Q: The target is a membrane-anchored ubiquitin-fold protein from a flowering plant, with this sequence: MSAAQDQLEIKFRLIDGTDIGPKSFSAATSVATLKENILAQWPKEKDNGPRTVKDVKLISAGRILENNRTVAECRSPLCDIPGGVTTMHVVVQPPAQEKDKDWWLLTILKLVK

The starting design is an 87-residue minibinder: SNLSKEDKELIRKLAIEGVKAMKEKDIIKILETLIKLVKVFAKGENAFDEEREELIIVLVANGMSESDIDGMFMVLRILYEKYKRSQ

This is the structural model for those sequences.
Amino acid sequence: MSAAQDQLEIKFRLIDGTDIGPKSFSAATSVATLKENILAQWPKEKDNGPRTVKDVKLISAGRILENNRTVAECRSPLCDIPGGVTTMHVVVQPPAQEKDKDWWLLTILKLVK
Amino acid sequence: SNLSKEDKELIRKLAIEGVKAMKEKDIIKILETLIKLVKVFAKGENAFDEEREELIIVLVANGMSESDIDGMFMVLRILYEKYKRSQ
């Protein structure tokens, strides 16, 4: 009883302003599955494409989307326009920076308090 | 947002400088960069919220971790509120 109302049109916007999609997804679709679709549809002409899901970051409504969440869990209620297309921004992340977490934050918080 | 094209480009430039300052472990430069960002955001009525997504995109594209981005926005919010109060 839920599948029809749970379909969303999602457009994936690349850094250079071009788009993959739009394509329809169930609201129950995981973010990881969205990333697999992005990998499969990545334009072959473009450099520095992602090799795995881990290389892809999706950003929507000012948030970085977590792989184990569904589209429904990430959806902004203010963006529910009937027949609308949701835009998600795609960033291919460079190699992980090594390092200490939060080395800078506590120091700066003391300075600004 | 109502920021000029030049101000939006300045936000992008400051984001890249912030990533560089983090790589160099230059605490003072990190703070200076955040203060400059706040001053740009204060030029527009809702610029802080409206430019947030683009800023995150630039930071992620330049390799900043999600943890560092979260911390940066925590500090930005504190500085922004202090700056607005002083105006």

Where do they meet?

A: The binder's third helix lies across target strand residues Lys57, Ile59, His89 and Val91 and the target loop from Ala61 to Ile64. Its other helices gather around a greasy, mostly helical target stretch that includes Trp103, Trp104, Ile108 and Val112. All structures and outcomes here are computed predictions, not measurements.

Q: Trial 1 makes the binder replacements I57V, A61L and E66L. Ile57 rests on target Ile59 and His89, Ala61 grazes target Ile15 and Val91, and Glu66 forms a salt bridge with target Lys57 while touching target Ile64. What happens?

A: The design ranks far lower, with no reliable bound arrangement. Leucine cannot keep the salt bridge, which may matter, but the replacements are not tested separately.

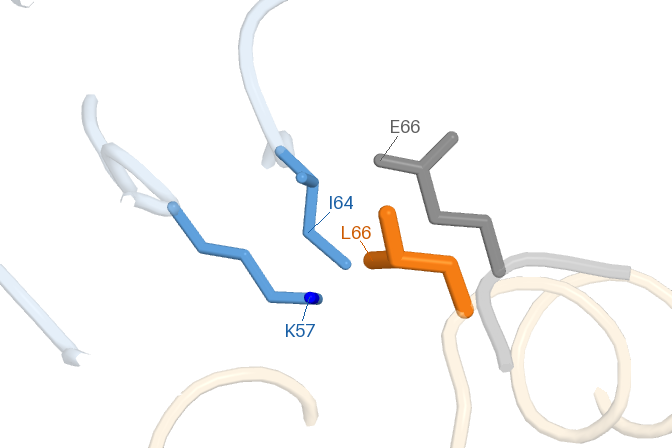
E66L is shown with the old side chain in gray, the new one in orange, and target Lys57 and Ile64 in blue. Here and below, any dashes link polar atoms that lie close in one sampled model; only those that persist from model to model count as bonds in the text.

Q: Trial 2 pairs E53V with E66Q at that salt bridge. Glu53 touches target Ile59 and hydrogen-bonds to target His89 and the backbone of target Ala61 and Gly62. How does it fare?

A: The predicted effect is strongly negative, and the binder's placement is uncertain. Valine's side chain cannot hydrogen-bond and glutamine has no charge, so both polar anchors probably suffer.

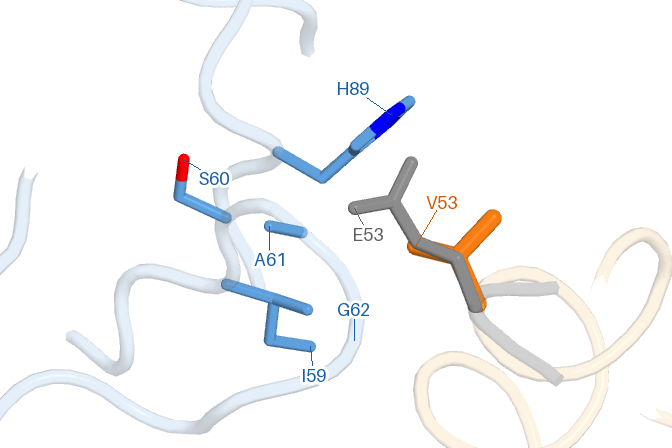
E53V is shown with target Ile59, Ser60, Ala61, Gly62 and His89.

Q: What about I56Q, V60T and D68N in trial 3?

A: Ile56 and Val60 together cover target Ile59, Ile64, Val91 and their neighbors, while Asp68 hydrogen-bonds to target Trp104. The set is computed to be highly unfavorable. No dependable complex emerges, perhaps because polar groups shed water reluctantly against a hydrophobic patch.

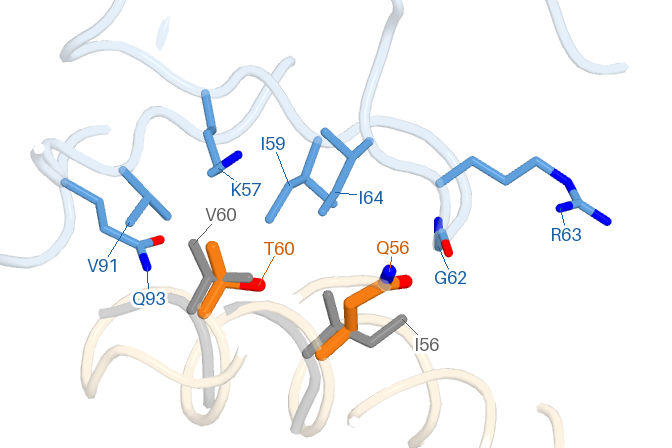
V60T and I56Q appear with target Lys57, Ile59, Ile64 and Val91.

Q: Trial 4 brings E53K, M64R and K82R. Glu53 holds the target loop, Met64 brushes target Gln93, and Lys82 hydrogen-bonds to the backbone of target Val112. What is predicted?

A: These replacements are expected to reduce affinity greatly. Arg64 and Arg82 preserve the old contacts, but Lys53 loses the hydrogen bonds and only skims target His89. The loop's backbone likely needs an acceptor, which lysine's side chain lacks.

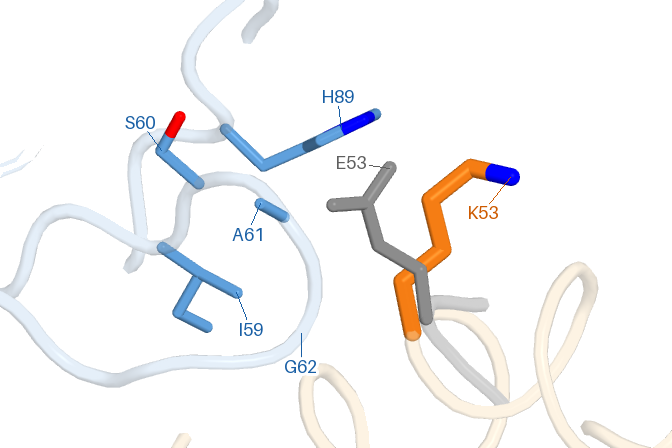
E53K is drawn beside target Ile59, Ala61, Gly62 and His89.

Q: Trial 5 combines K25L and E66Y. Lys25 lies against target Trp103, and Glu66 pairs with target Lys57. Where does it rank?

A: Far lower than the start, which remains the best design so far. There is no trustworthy structure to inspect, though the missing charge at binder position 66 is again a suspect.

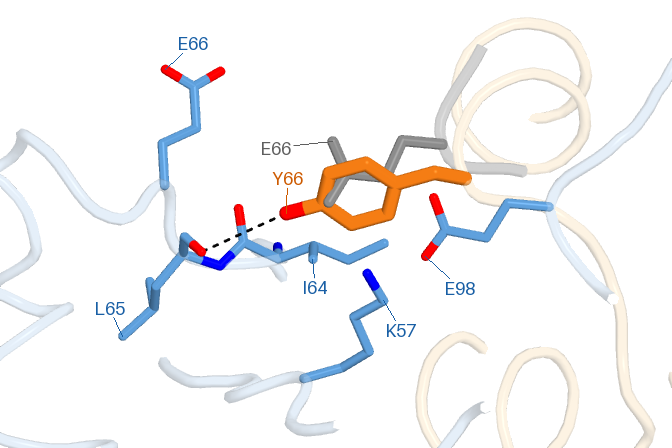
E66Y is shown with target residues including Lys57 and Ile64.

Q: Trial 6 has I56L, A61H and D68N. Ile56 touches target Ile59, Gly62 and Ile64, Ala61 just reaches target Ile15 and Val91, and Asp68 bonds to target Trp104. And the result?

A: It ranks higher, and all three replacements carry forward. Leu56 adds target Arg63 to its contacts, His61 settles against target Ile15, and Asn68 keeps the hydrogen bond. Fuller packing along the third helix is a plausible reason.

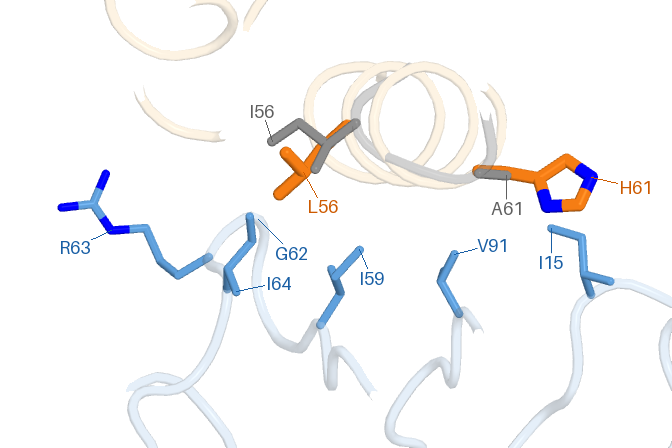
I56L and A61H appear with target Ile15, Ile59, Arg63 and Ile64.

Q: What do L56D, G63D, E66D and L79H do in trial 7?

A: Leu56 covers the patch around target Ile59, Gly63 grazes target Gln93, Glu66 pairs with target Lys57, and Leu79 meets target Val112. The predicted effect is strongly negative, leaving no credible placement. Burying a charge at binder position 56 is probably costly, and the shorter Asp66 may not reach its partner.

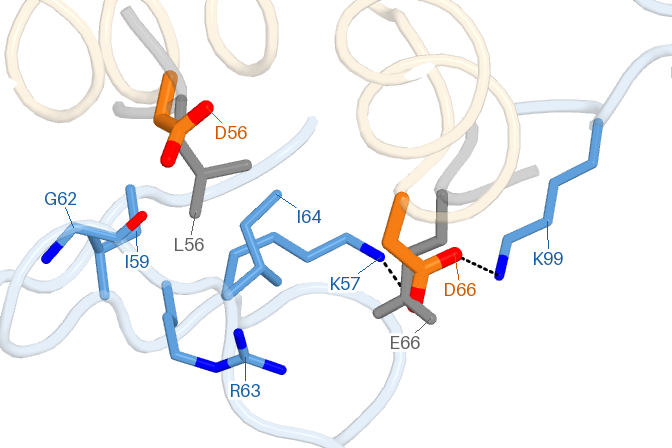
L56D and E66D are drawn with target Lys57, Ile59, Arg63 and Ile64.

Q: Trial 8 makes K25E, next to target Trp103, and L56A, where leucine spans target Ile59, Gly62, Arg63 and Ile64. How does that compare?

A: It ranks far lower. Glu25 gains a salt bridge to target Lys99, but Ala56 hardly reaches the target. The lost hydrophobic packing seems to outweigh the new charge pair.

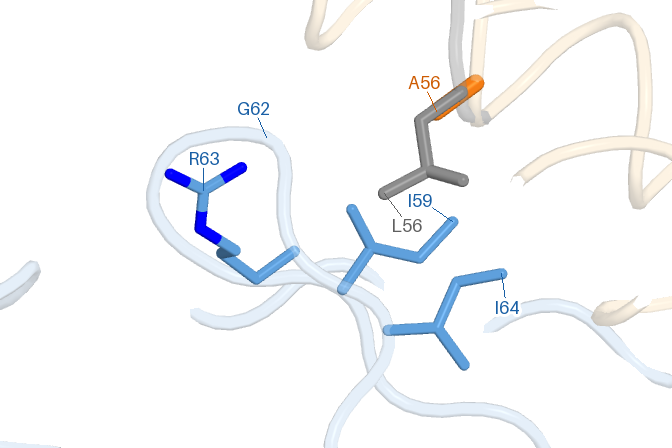
L56A is shown with target Ile59, Gly62, Arg63 and Ile64.

Q: Trial 9 introduces G18F, K25R, I27L and E53D. Gly18 has no steady contact, Lys25 touches target Trp103, Ile27 meets target Trp103, Trp104, Thr107 and Ile108, and Glu53 holds the target loop and His89. What follows?

A: The set is expected to enhance affinity and becomes the best design so far. Phe18 now lies against target Trp104, Arg25 and Leu27 stay on target Trp103, and Asp53 keeps the backbone hydrogen bonds while giving up target His89. The added aromatic packing may help, though its share is not isolated.

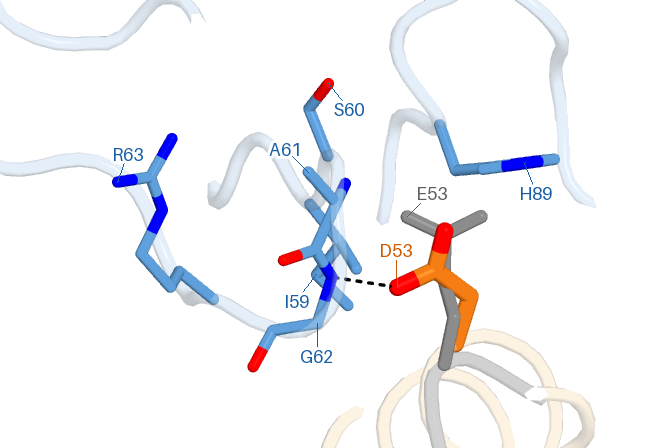
E53D appears beside target Ile59, Ala61, Gly62 and His89.

Q: Trial 10 makes L10Y, K29R and E32N, at positions with no lasting target contact. Does it matter?

A: The ranking is essentially unchanged, and they are not kept. The new side chains do not engage the target either, which probably explains it.

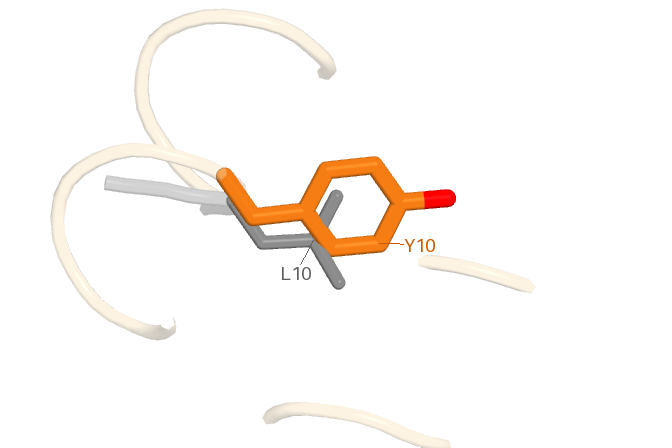
L10Y is shown, with no target residue close enough to draw.

Q: Trial 11 makes K13R and E51I, also at positions with no lasting target contact. What happens here?

A: The pair is computed to be favorable, and both carry forward. Neither new residue engages the target. Elsewhere, binder Asp49 gains target Ala61 and binder Asp53 gains target His89, while binder Leu56 loses target Gly62. These shifts do not clearly explain the gain.

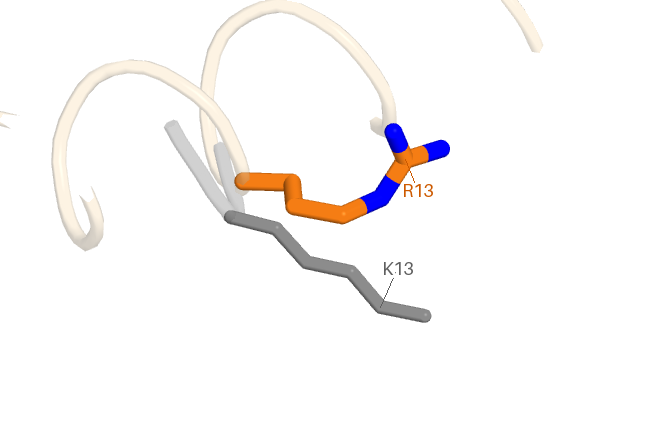
K13R is shown, with no target residue close enough to draw.

Q: Trial 12 pairs H61Y with L76I. His61 rests on target Ile15, and Leu76 has no steady target partner. What is the effect?

A: It is predicted to be about neutral, so neither is adopted. Tyr61 reaches target Val91 as well as Ile15, but an extra contact need not bring an advantage.

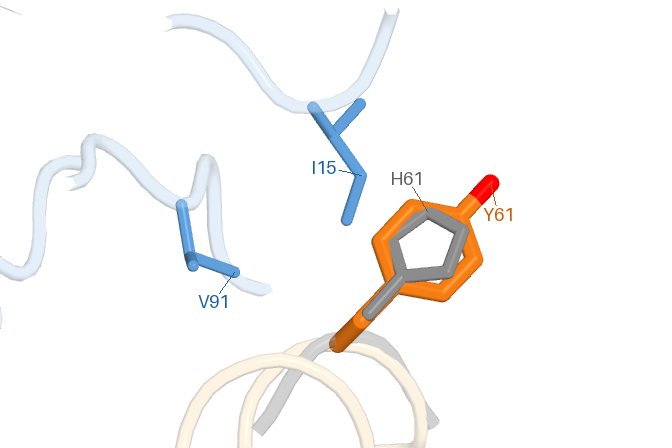
H61Y is drawn with target Ile15 and Val91.

Q: In trial 13, D49N changes a residue touching target Ala61, and L56Y one touching target Ile59, Arg63 and Ile64. How does it rank?

A: Lower. Both new residues add contact with target Gly62, so the contacts alone do not explain the drop. Tyrosine may be too bulky or polar for a spot that suits leucine.

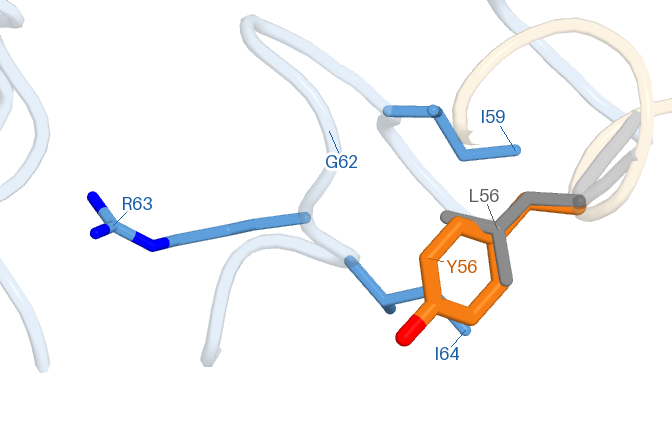
L56Y appears with target Ile59, Gly62, Arg63 and Ile64.

Q: And trial 14, with H61Y, S67R and V75I?

A: His61 touches target Ile15, Ser67 skims target Asp102, and Val75 sits against target Trp104 and Ile108. The combination is computed to be very unfavorable. Ile75 leaves target Trp104 and contacts target Leu105, Ile108, Leu109 and Val112. Since H61Y is tolerated in trial 12, suspicion falls on crowding by Ile75 or on Arg67, which still only skims the target.

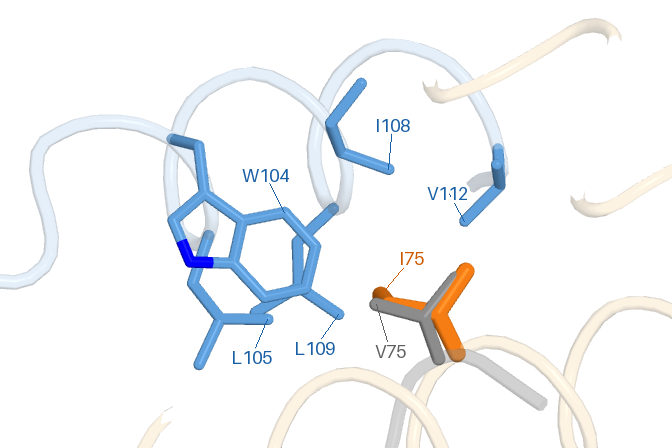
V75I is shown among target Trp104, Leu105, Ile108, Leu109 and Val112.

Q: Trial 15 has R25F, I30K and G71I. Arg25 now pairs with target Asp100 and lies on target Trp103, Ile30 meets target Trp103 and Trp104, and Gly71 grazes target Trp104 and Leu105. What is expected?

A: A large reduction in predicted affinity. Phe25 loses steady contact, Lys30 sits against target Trp104 and Ile108, and Ile71 meets target Leu105 and Leu106. Losing a salt bridge and pushing charge and bulk into this hydrophobic cluster could all contribute.

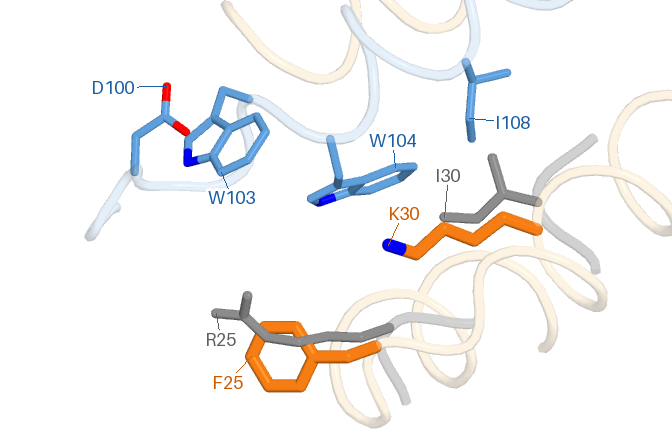
I30K and R25F appear with target Asp100, Trp103, Trp104 and Ile108.

Q: How about L27M, L31S and I57V in trial 16?

A: Leu27 contacts target Trp103, Trp104, Thr107 and Ile108, Leu31 brushes target Ile108 and Val112, and Ile57 now rests on target Ile15, His89 and Val91. The design ranks far lower. Met27 keeps the same partners, Ser31 stays marginal, and Val57 trades target Ile15 for Ile59. The smaller side chains may shift the third helix or loosen the binder's core.

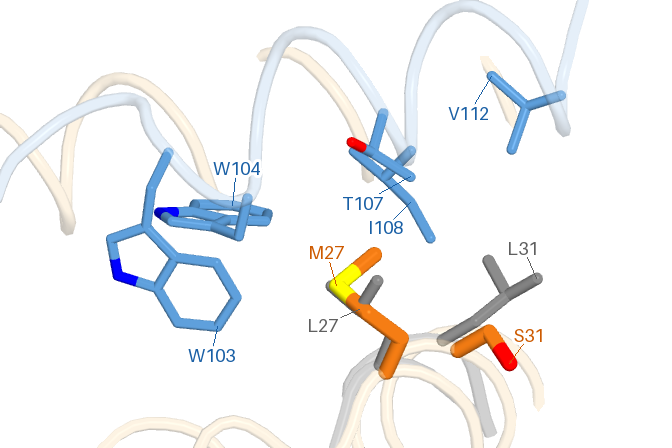
L27M and L31S are drawn with target Trp103, Trp104, Thr107, Ile108 and Val112.

Q: Trial 17 combines K20E, L37I, V38A and L76I. None of the old residues steadily touches the target. What is predicted?

A: No appreciable change, and the set is dropped. The new residues also stay off the interface, and the fold apparently tolerates them.

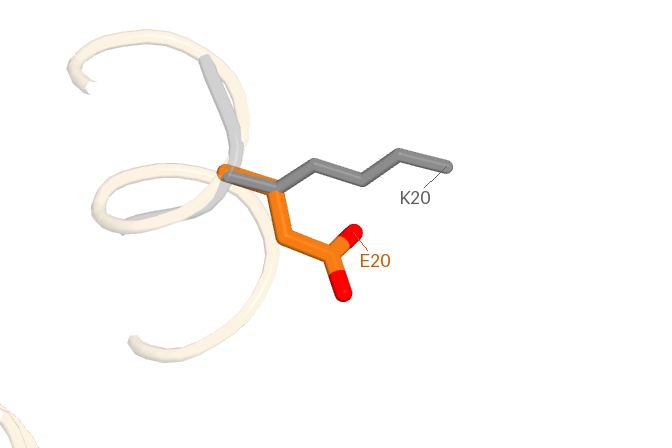
K20E is shown, with no target residue near enough to include.

Q: Trial 18 makes M22Q, R52E and I57V. Met22 lies on target Trp103 and Trp104, Arg52 on target Gly62, and Ile57 on target Ile15, His89 and Val91. How does it fare?

A: The predicted effect is strongly negative. Gln22 hydrogen-bonds to target Trp104 but loses target Trp103, Glu52 keeps its contact, and Val57 again leaves target Ile15. Reduced hydrophobic cover is a likely cause. Each trial with I57V ranks far lower, though it never comes alone.

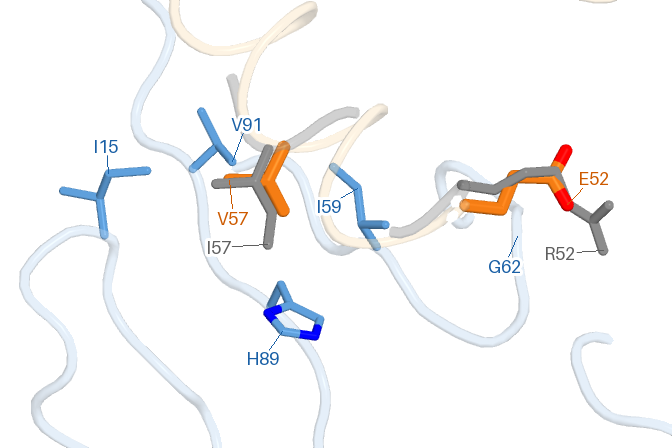
I57V and R52E appear with target Ile15, Ile59, Gly62, His89 and Val91.

Q: Trial 19 pairs D53N with N68A. Asp53 touches target Ile59 and His89 and hydrogen-bonds to the backbone of target Gly62, while Asn68 bonds to target Trp104. What results?

A: It ranks about level and is not kept. Asn53 preserves those contacts, suggesting that accepting a hydrogen bond matters more there than charge. Ala68 loses its bond, which seems dispensable.

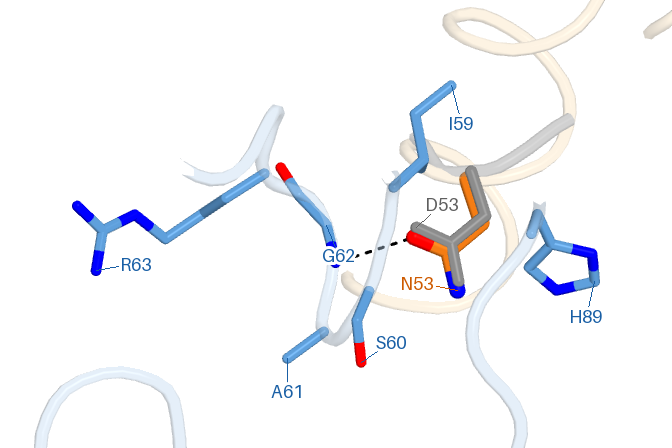
D53N is shown beside target Ile59, Ala61, Gly62 and His89.

Q: Which design is best overall?

A: The one from trial 11, which ranks far higher than the start and has a confidently predicted interface. It carries K13R, G18F, K25R, I27L, E51I, E53D, I56L, A61H and D68N: SNLSKEDKELIRRLAIEFVKAMKERDLIKILETLIKLVKVFAKGENAFDEIRDELLIVLVHNGMSESNIDGMFMVLRILYEKYKRSQ

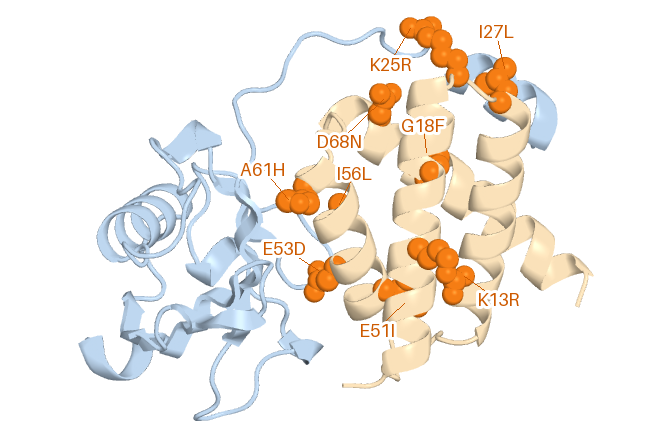
The whole final complex is shown with the target in pale blue, the binder in pale orange, and side chains that differ from the start as orange spheres.

Q: What does this target want from a binder?

A: The predictions favor hydrophobic cover over two regions. Binder Phe18, Met22, Leu27, Ile30 and Val75 surround target Trp103, Trp104 and Ile108, with binder Leu79 on target Val112. Binder Leu56, Ile57, Val60 and His61 cover target Ile15, Ile59, Ile64 and Val91.

They also favor well-placed polar groups: binder Glu66 for target Lys57, a hydrogen-bond acceptor such as aspartate or asparagine at binder position 53 for the target loop's backbone, and binder Arg25 beside target Asp100 and Trp103. Binder positions 61 and 68 look more forgiving.

Because the replacements come in groups, lessons about single positions are inferences. Within that limit, the predictions argue against replacing binder Glu66, putting valine or lysine at 53, making 56 tiny, polar or aromatic, shortening 57, enlarging 75, or placing polar side chains at 22 and 30 against the target's tryptophans.